Design review of a nanobody against a Pseudomonas DUF1493 family protein

The target, a DUF1493 family protein from Pseudomonas: MSLKTAINLDLGCDGADAEQLMQELEELFVIDFIDYDAYRYFQPEGYDVFLKRRAKGRGDKIPLTIGMLYQAIKAKRWDTQELESL

The starting nanobody, numbered sequentially along the chain: DVQLQESGGGSVQAGGSLTLSCTASGLTYSLLAVGWYRQAPGKERELIATIIGRRAKVYKDSVQGRFIITRDNTGDNTKSTVTLQMNRLKPEDTAVYYCNTLDPYTEQETWGQGTRVTVSS

A model of the two together, with the target as the first chain:
Amino acid sequence: MSLKTAINLDLGCDGADAEQLMQELEELFVIDFIDYDAYRYFQPEGYDVFLKRRAKGRGDKIPLTIGMLYQAIKAKRWDTQELESL
Amino acid sequence: DVQLQESGGGSVQAGGSLTLSCTASGLTYSLLAVGWYRQAPGKERELIATIIGRRAKVYKDSVQGRFIITRDNTGDNTKSTVTLQMNRLKPEDTAVYYCNTLDPYTEQETWGQGTRVTVSS
């Protein structure tokens, strides 16, 4: 694993597991997630399975890397522009 | 610095179970992701299970449903234990098993020394 490893694209963490993970991080590290948009990284719960089958799932999602998670923890906030420029 | 120590390896017959432990020290909040890798003789090291936080778990298809990764962060913030429960073991699971994490301060991988698992037919 590296700081560039994407939990969504490389490891296959999905939206349900990711939602629980982000809630855990918010609670444990007191992170401000007001700027966090899960749709940038994961399919929303209840996403049309028919469309996912045609579109092959996660092809258009932005990588959510381990480095982004560590930086958000250190900064105590999710800043989408700052984190995605890592 | 983060230090990792694996334990729990040994010999078992096919169909049996083993529990591996990875104990981390020198950690604070930043042991976010822990992976279990294995290396069979003559093969490259492969990632087989990952835990992110306490609940997000990802498995390689070859171990899905047989292996269970869990984390126990009870008590001391400077210590953490990650467990790999291995069930219905097959001879193909014979390998040296390593745990791995990323040190948030050095930004480098930290590996344990490995624990050997042998599964006999």

All structures and outcomes here are computed predictions, and none is a laboratory measurement.

Step 1. What the binder replacements L to Y at position 32, R to Y at position 54 and N to W at position 100 produce is weaker predicted binding. In the starting design, which remains the baseline, L32 in CDR1 rests on target L69 and Y70, R54 in CDR2 makes a backbone hydrogen bond with target E24, and N100 in CDR3 grazes target M1. The variant cannot be placed reliably. Three new aromatic side chains may crowd the interface, but none can be singled out.

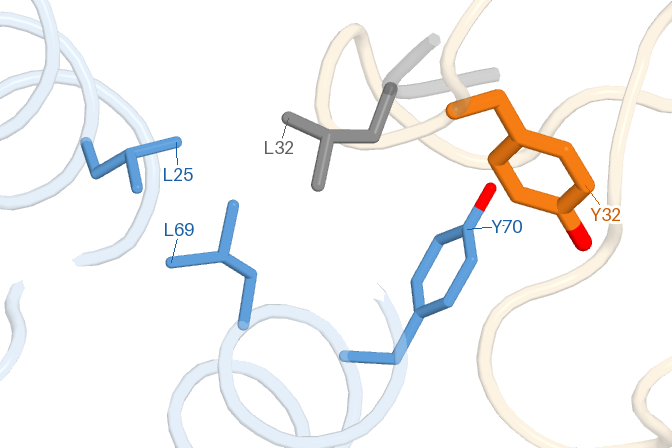
L to Y at position 32, overlaid on the baseline pose near target L25, L69 and Y70, with the old side chain gray, the new one orange and target residues blue. These views use one predicted model apiece and draw its polar contacts as dashes; only those that persist from model to model count as bonds in the text.

Step 2. Here S to K at position 30 keeps predicted binding about steady. This CDR1 serine has no consistent partner, whereas the lysine lies against target F29, and binder R54 gains a salt bridge with target E24. The extra contacts bring no clear benefit, so the baseline stands.

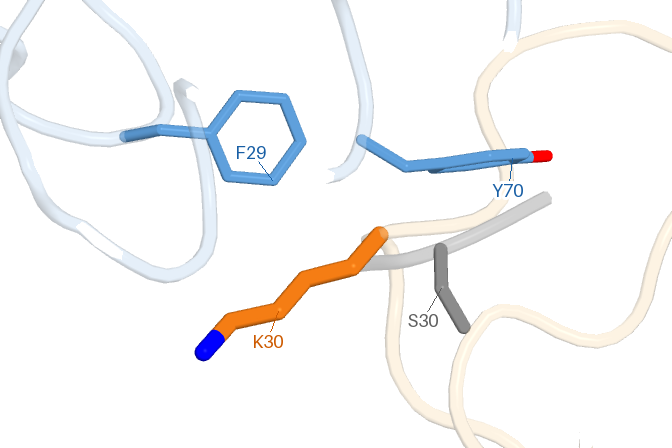
S to K at position 30, with target F29 and Y70.

Step 3. In silico, L to D at position 31, A to V at position 33 and N to Y at position 100 should leave affinity much the same. Binder position 31 has no stable contact either way. V33 extends the alanine's contact with target M1 to I66, while Y100 packs against M1 and hydrogen bonds to its backbone. Binder L32 and R54 also gain contacts, but E109 loses its own bond to target M1, so gains and losses may cancel. Nothing is carried forward.

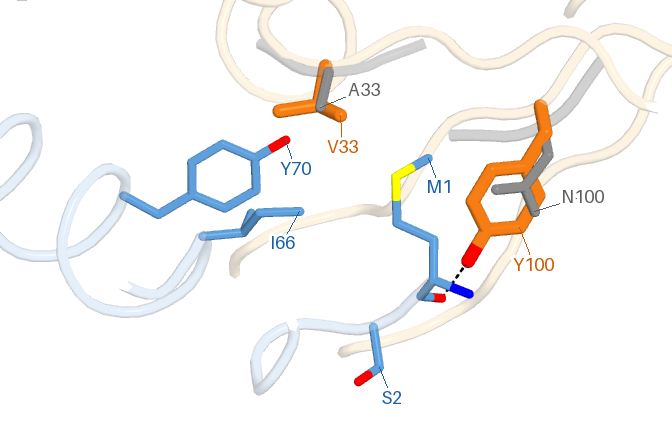
A to V at position 33 and N to Y at position 100, with target M1, S2, I66 and Y70.

Step 4. What T to K at position 50 and T to E at position 101 yield is weaker modelled binding, and neither is kept. Both threonines only brush the target. K50 in CDR2 leans on target M1 and E101 in CDR3 finds no partner, while binder A33 and I52 lose target M1 and I7, respectively. Bringing charges near this largely nonpolar patch plausibly disturbs the packing.

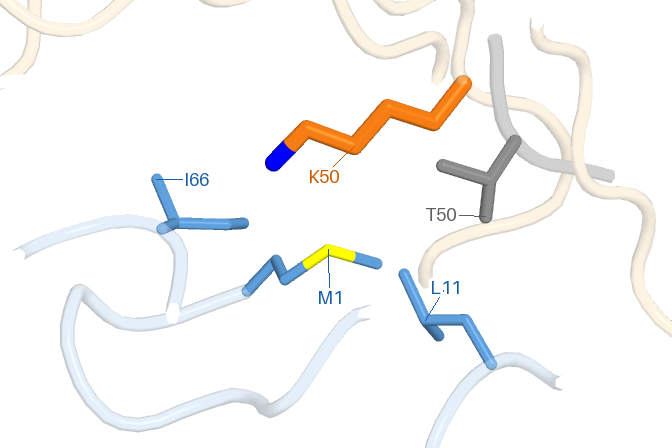
T to K at position 50, with target M1, L11 and I66.

Step 5. Here V to I at position 58 leaves computed binding essentially level. The CDR2 valine sits on target L11 and C13, and isoleucine adds G12 between them. One more carbon on the same patch appears to matter little, and the baseline keeps valine.

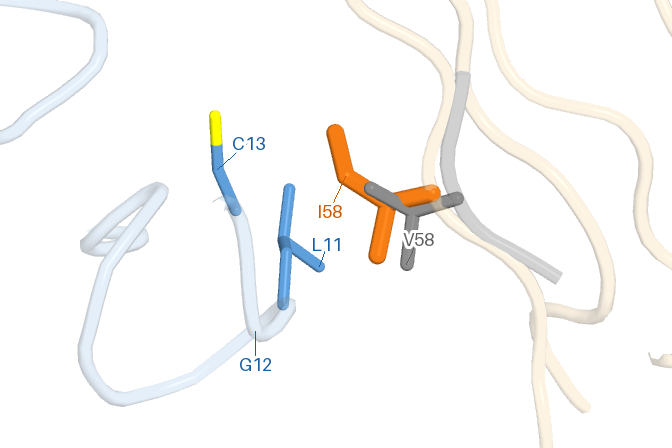
V to I at position 58, with target L11, G12 and C13.

Step 6. In silico, I to F at position 52, V to I at position 58 and E to A at position 109 should lower affinity. In CDR2, I52 contacts target I7 and L21, but F52 meets L25, I66, L69 and Y70, and binder I58 takes over the vacated patch, suggesting a shifted pose. A109 in CDR3 loses the glutamate's hydrogen bond to the backbone of target M1. Since I58 alone is neutral, the ring or the lost bond is the likelier cause. The baseline is unchanged.

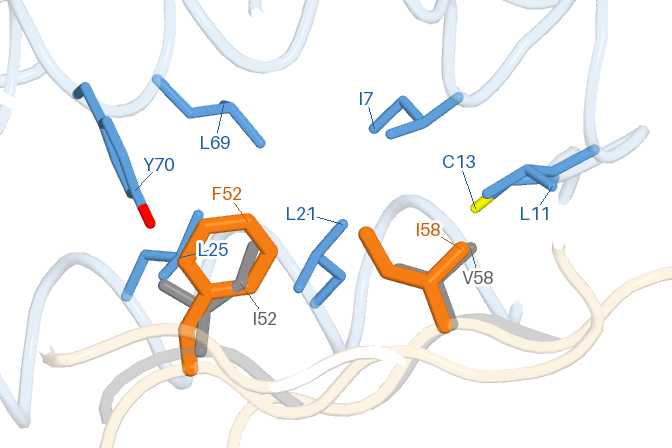
I to F at position 52 and V to I at position 58, with the old binder overlaid on the new pose near target I7, L11, L21, L25, L69 and Y70.

Step 7. What L to N at position 32 and I to S at position 52 produce is far weaker predicted binding, so both are dropped. The leucine covers target L69 and Y70, and the isoleucine covers target I7 and L21. With polar residues in their places, no dependable pose emerges, probably because two hydrophobic contacts are stripped away together.

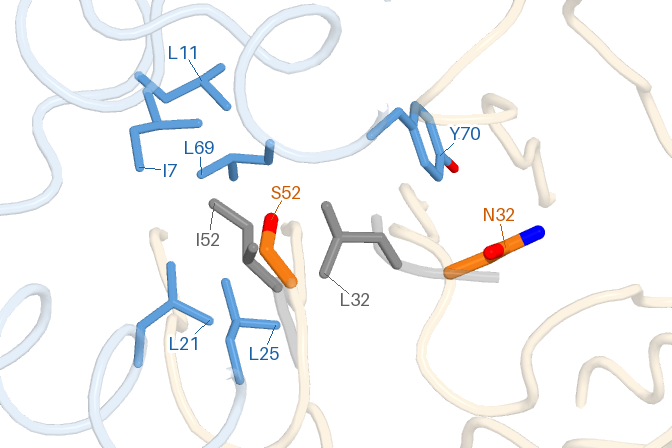
L to N at position 32 and I to S at position 52, overlaid on the baseline pose near target I7, L21, L69 and Y70.

Step 8. Here L to F at position 32, R to H at position 54 and R to N at position 55 hold predicted binding roughly steady. F32 trades target L69 and Y70 for L21, L25 and F29. H54 keeps the backbone bond with target E24 and adds packing and a further hydrogen bond, while position 55 stays peripheral. Binder E109 loses its bond to target M1. A nonpolar ring seems tolerable at position 32 in this company, but the baseline stays.

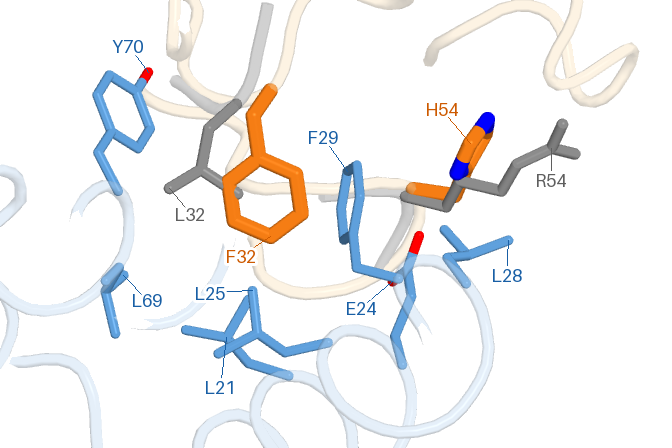
L to F at position 32 and R to H at position 54, with target L21, E24, L25, F29, L69 and Y70.

Step 9. In silico, S to R at position 30, A to Q at position 33 and E to D at position 109 should reduce affinity. R30 reaches target L28 and F29, and binder R55 gains a salt bridge with target E24. However, Q33 and D109 only skim target M1, which their predecessors both hold. Glutamine may be too polar there and aspartate too short. The set is discarded.

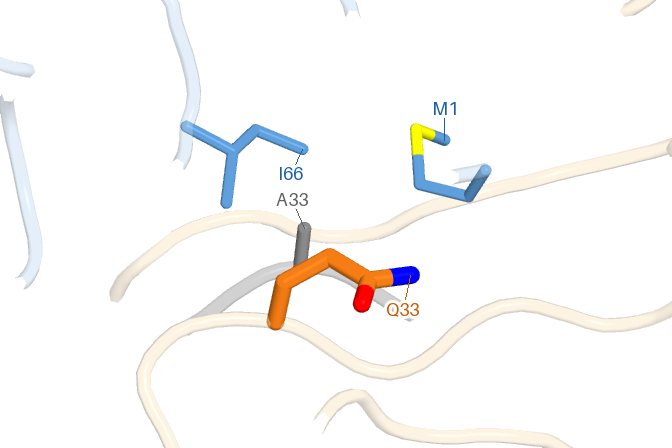
A to Q at position 33, with target M1 and I66.

Step 10. What I to L at position 52 gives is practically unaltered modelled binding. Leucine preserves the contacts with target I7 and L21 and adds C13. This patch appears to accept either branching pattern at this size, and isoleucine stays in the baseline.

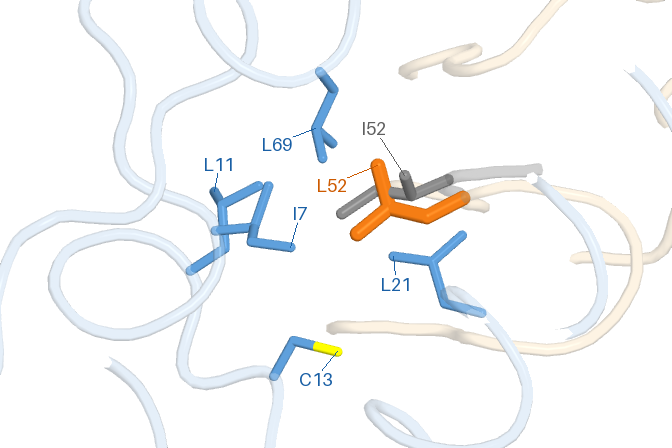
I to L at position 52, with target I7, C13 and L21.

Step 11. Here V to F at position 58, L to R at position 102 and Y to E at position 105 raise predicted binding, and all three enter the baseline. F58 covers the same target L11 and C13 with a broader side chain. In CDR3, R102 keeps target L3 and Y70 but gives up the leucine's packing with M1, S2 and I66. E105 just reaches target K74, a possibly helpful opposite charge, where tyrosine has no regular partner. Binder L32 gains target L25 and F29, and binder T50 gains target M1, while binder A33, I52 and E107 lose contacts. The rearrangement does not reveal which replacement is responsible.

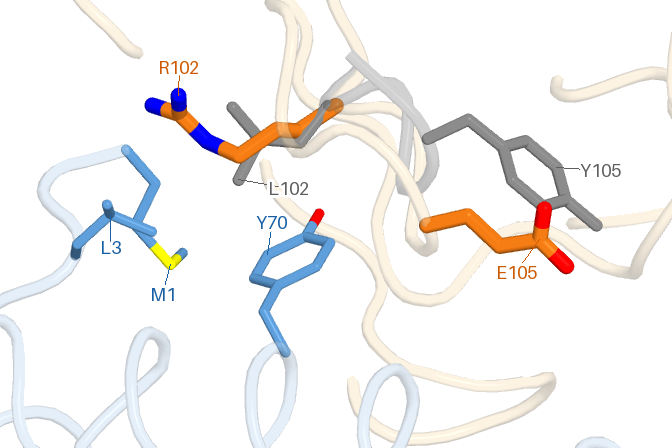
L to R at position 102 and Y to E at position 105, with the old binder overlaid on the new pose near target M1, L3 and Y70.

Step 12. In silico, L to S at position 32, G to V at position 53 and E to D at position 109 should lower affinity sharply. In the baseline, L32 nestles among target L25, F29, L69, Y70 and I73, G53 grazes target L21 and E24, and E109 has no stable contact. The variant lacks a trustworthy pose and is rejected. Losing the leucine is a likely cause, although valine may also strain CDR2 where glycine fits.

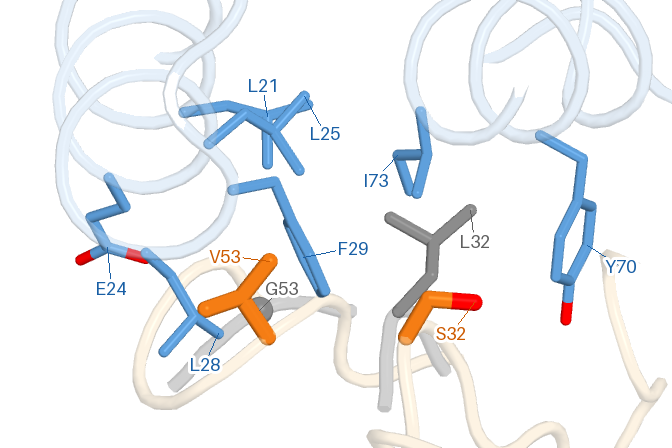
L to S at position 32 and G to V at position 53, with target L21, E24, L25, F29, Y70 and I73.

Step 13. What G to Y at position 53, E to S at position 105 and E to A at position 107 produce is weaker computed binding. From marginal contacts, Y53 comes to rest on target E24 and L28 and A107 on target Y70, while S105 still only grazes target K74. Binder I52 gains packing, but binder R54, L32 and A56 lose their holds on target E24, F29 and L21, respectively. The tyrosine may displace its neighbors, and removing acids near target K74 may also cost something. The baseline holds.

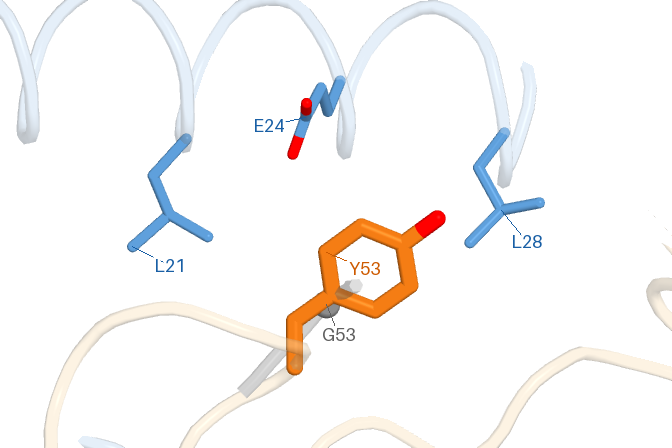
G to Y at position 53, with target L21, E24 and L28.

Step 14. Here A to L at position 33 lowers predicted binding and is not adopted. The baseline alanine lightly touches target Y70, whereas leucine presses on target M1, and binder A56 loses target L21. In this setting, the larger CDR1 side chain may win its contact at the expense of CDR2.

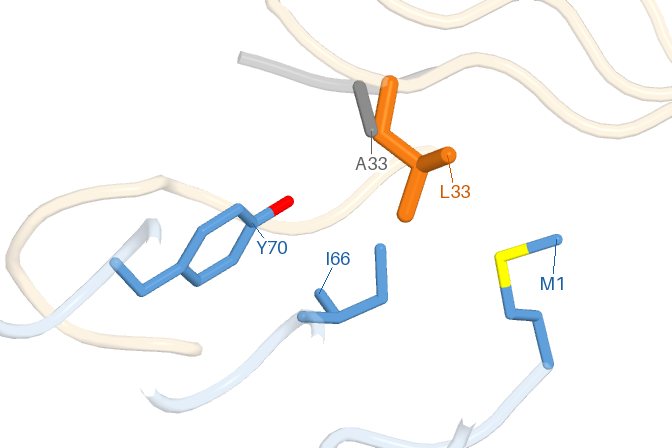
A to L at position 33, with target M1, I66 and Y70.

Step 15. In silico, L to V at position 31 and T to Y at position 50 should weaken affinity, leaving the baseline as it is. Position 31 stays at the fringe near target F29, and Y50 contacts target M1 as threonine does. The contacts do not explain the decline, though both larger residues tried at position 50 occur in poorer variants.

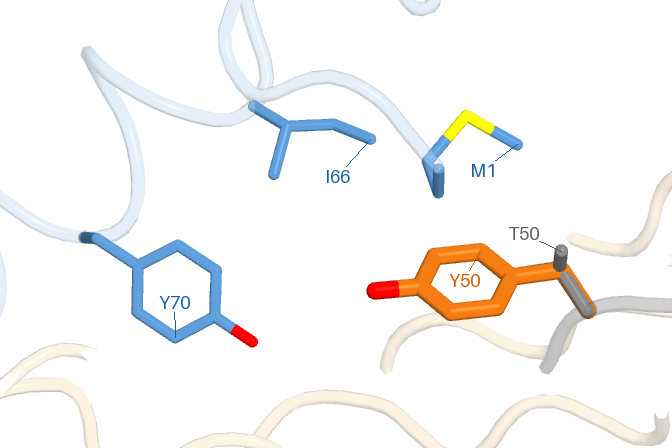
T to Y at position 50, with target M1, I66 and Y70.

Step 16. What S to R at position 30, L to M at position 32 and A to R at position 56 bring is much weaker predicted binding. In the baseline, S30 lies on target L28 and F29, L32 fills the adjoining hydrophobic patch, and A56 meets target L21. The variant has no reliable placement and is set aside. Arginine may be too large at position 56, or flexible methionine a poor substitute for leucine, but the effects cannot be separated.

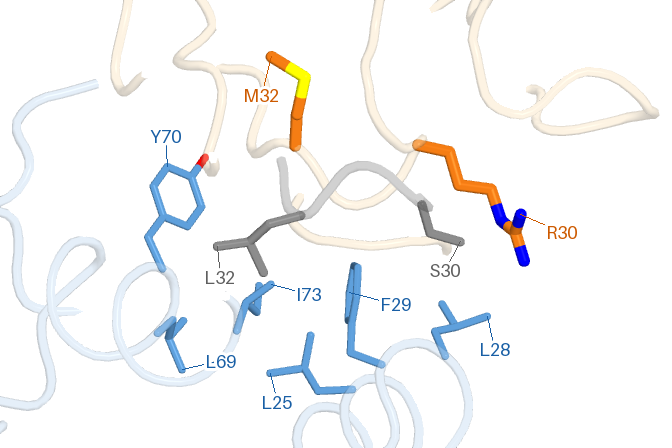
S to R at position 30 and L to M at position 32, with target L25, L28, F29, L69, Y70 and I73.

Step 17. Here P to L at position 104 raises modelled binding and sets a new baseline. The CDR3 proline contacts only target Y70. Leucine spans target F29, Y70 and I73, and binder positions 104 and 105 both form backbone hydrogen bonds with target K74. Binder T50 and F58 gain target L11 and D17, respectively, while binder S30 and L32 give up target F29, and L32 also loses target L25. The gain belongs to this one replacement, probably because leucine reaches further across the nonpolar surface and frees the loop from proline's constraint.

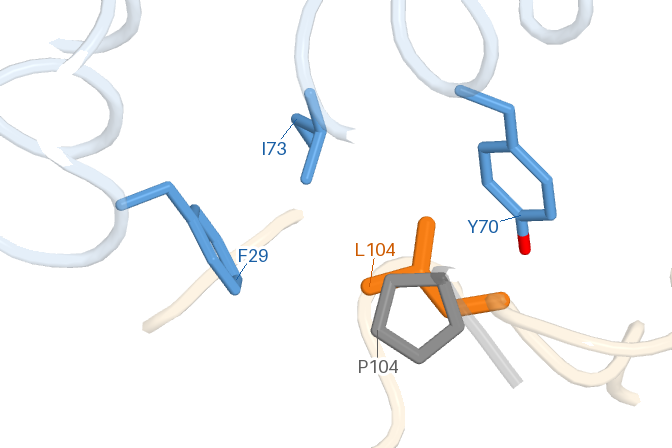
P to L at position 104, with target F29, Y70 and I73.

Step 18. In silico, A to L at position 33 and A to S at position 56 should raise affinity, and both join the baseline. L33 packs against target M1 and I66, which alanine only brushes, and S56 preserves the contact with target L21. Binder Y37 gains a hydrogen bond to the backbone of target M1, and binder R55 gains packing and a backbone bond with target E24, though T50 loses target L11. The same leucine is unfavorable in step 14, so its effect seems to depend on S56, L104 or both.

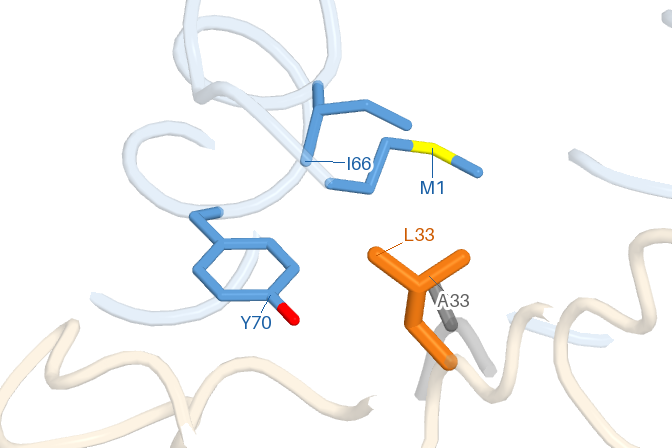
A to L at position 33, with target M1, I66 and Y70.

Step 19. What R to Y at position 102, L to R at position 104 and E to D at position 109 produce is weaker predicted binding, and none is retained. Y102 still lies on target L3 and Y70 but lacks the arginine's hydrogen bonds with M1 and Y70. R104 keeps target Y70 and I73 but loses F29, and D109 loses the bond to target M1. Binder S30 and L32 gain packing, while R55 and F58 lose target E24 and D17, respectively. The lost bonds and a charge on a nonpolar patch could both contribute.

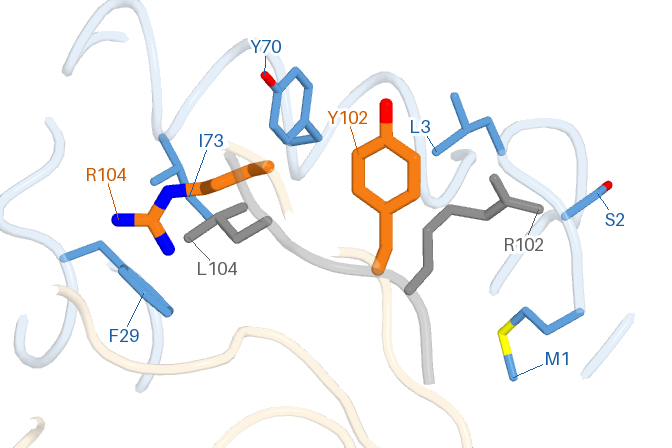
R to Y at position 102 and L to R at position 104, with target M1, L3, F29, Y70 and I73.

The best design overall is the baseline from step 18: DVQLQESGGGSVQAGGSLTLSCTASGLTYSLLLVGWYRQAPGKERELIATIIGRRSKFYKDSVQGRFIITRDNTGDNTKSTVTLQMNRLKPEDTAVYYCNTRDLETEQETWGQGTRVTVSS

It carries A to L at position 33, A to S at position 56, V to F at position 58, L to R at position 102, P to L at position 104 and Y to E at position 105. It is predicted to bind far better than the start, with a confidently modelled interface.

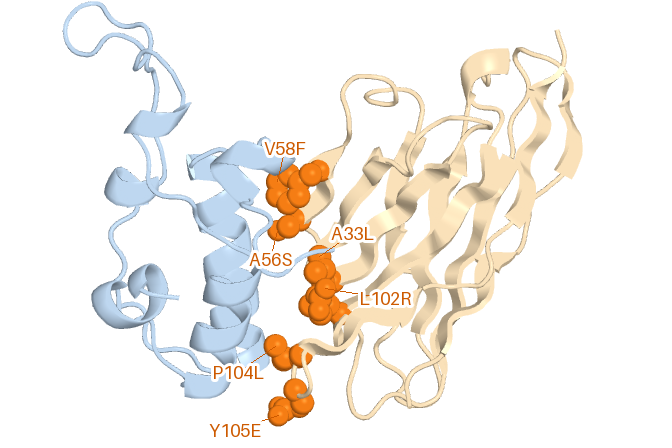
The whole final complex, with the target pale blue, the binder pale orange and side chains that differ from the start as orange spheres.

Against this target, the predictions favor hydrophobic packing supported by hydrogen bonds. The clearest preference is leucine at binder position 104, covering target F29, Y70 and I73. Binder L32 rests on target Y70, an aliphatic residue at position 52 meets target L21, and a hydrophobic residue at position 58, phenylalanine in the best design, covers target L11 and C13. Leucine at position 33 reaches target M1 and I66, but appears in an improved design only alongside S56 and L104.

The favored polar contacts center on the backbone of target M1, which bonds with binder framework Y37 and with N100, R102 and E109 in CDR3. Binder R54 and R55 make backbone bonds with target E24, and binder E107 pairs with target K74.

The predictions favor keeping binder positions 50, 53 and 56 small, and avoiding polar residues at positions 32 and 52, a ring at 52, arginine at 104 and a shorter side chain at 109. These cautions come from combined replacements, so each is tentative. Extra contacts alone, such as those from position 30, bring no predicted benefit, and a replacement is best judged by what it does to the whole interface.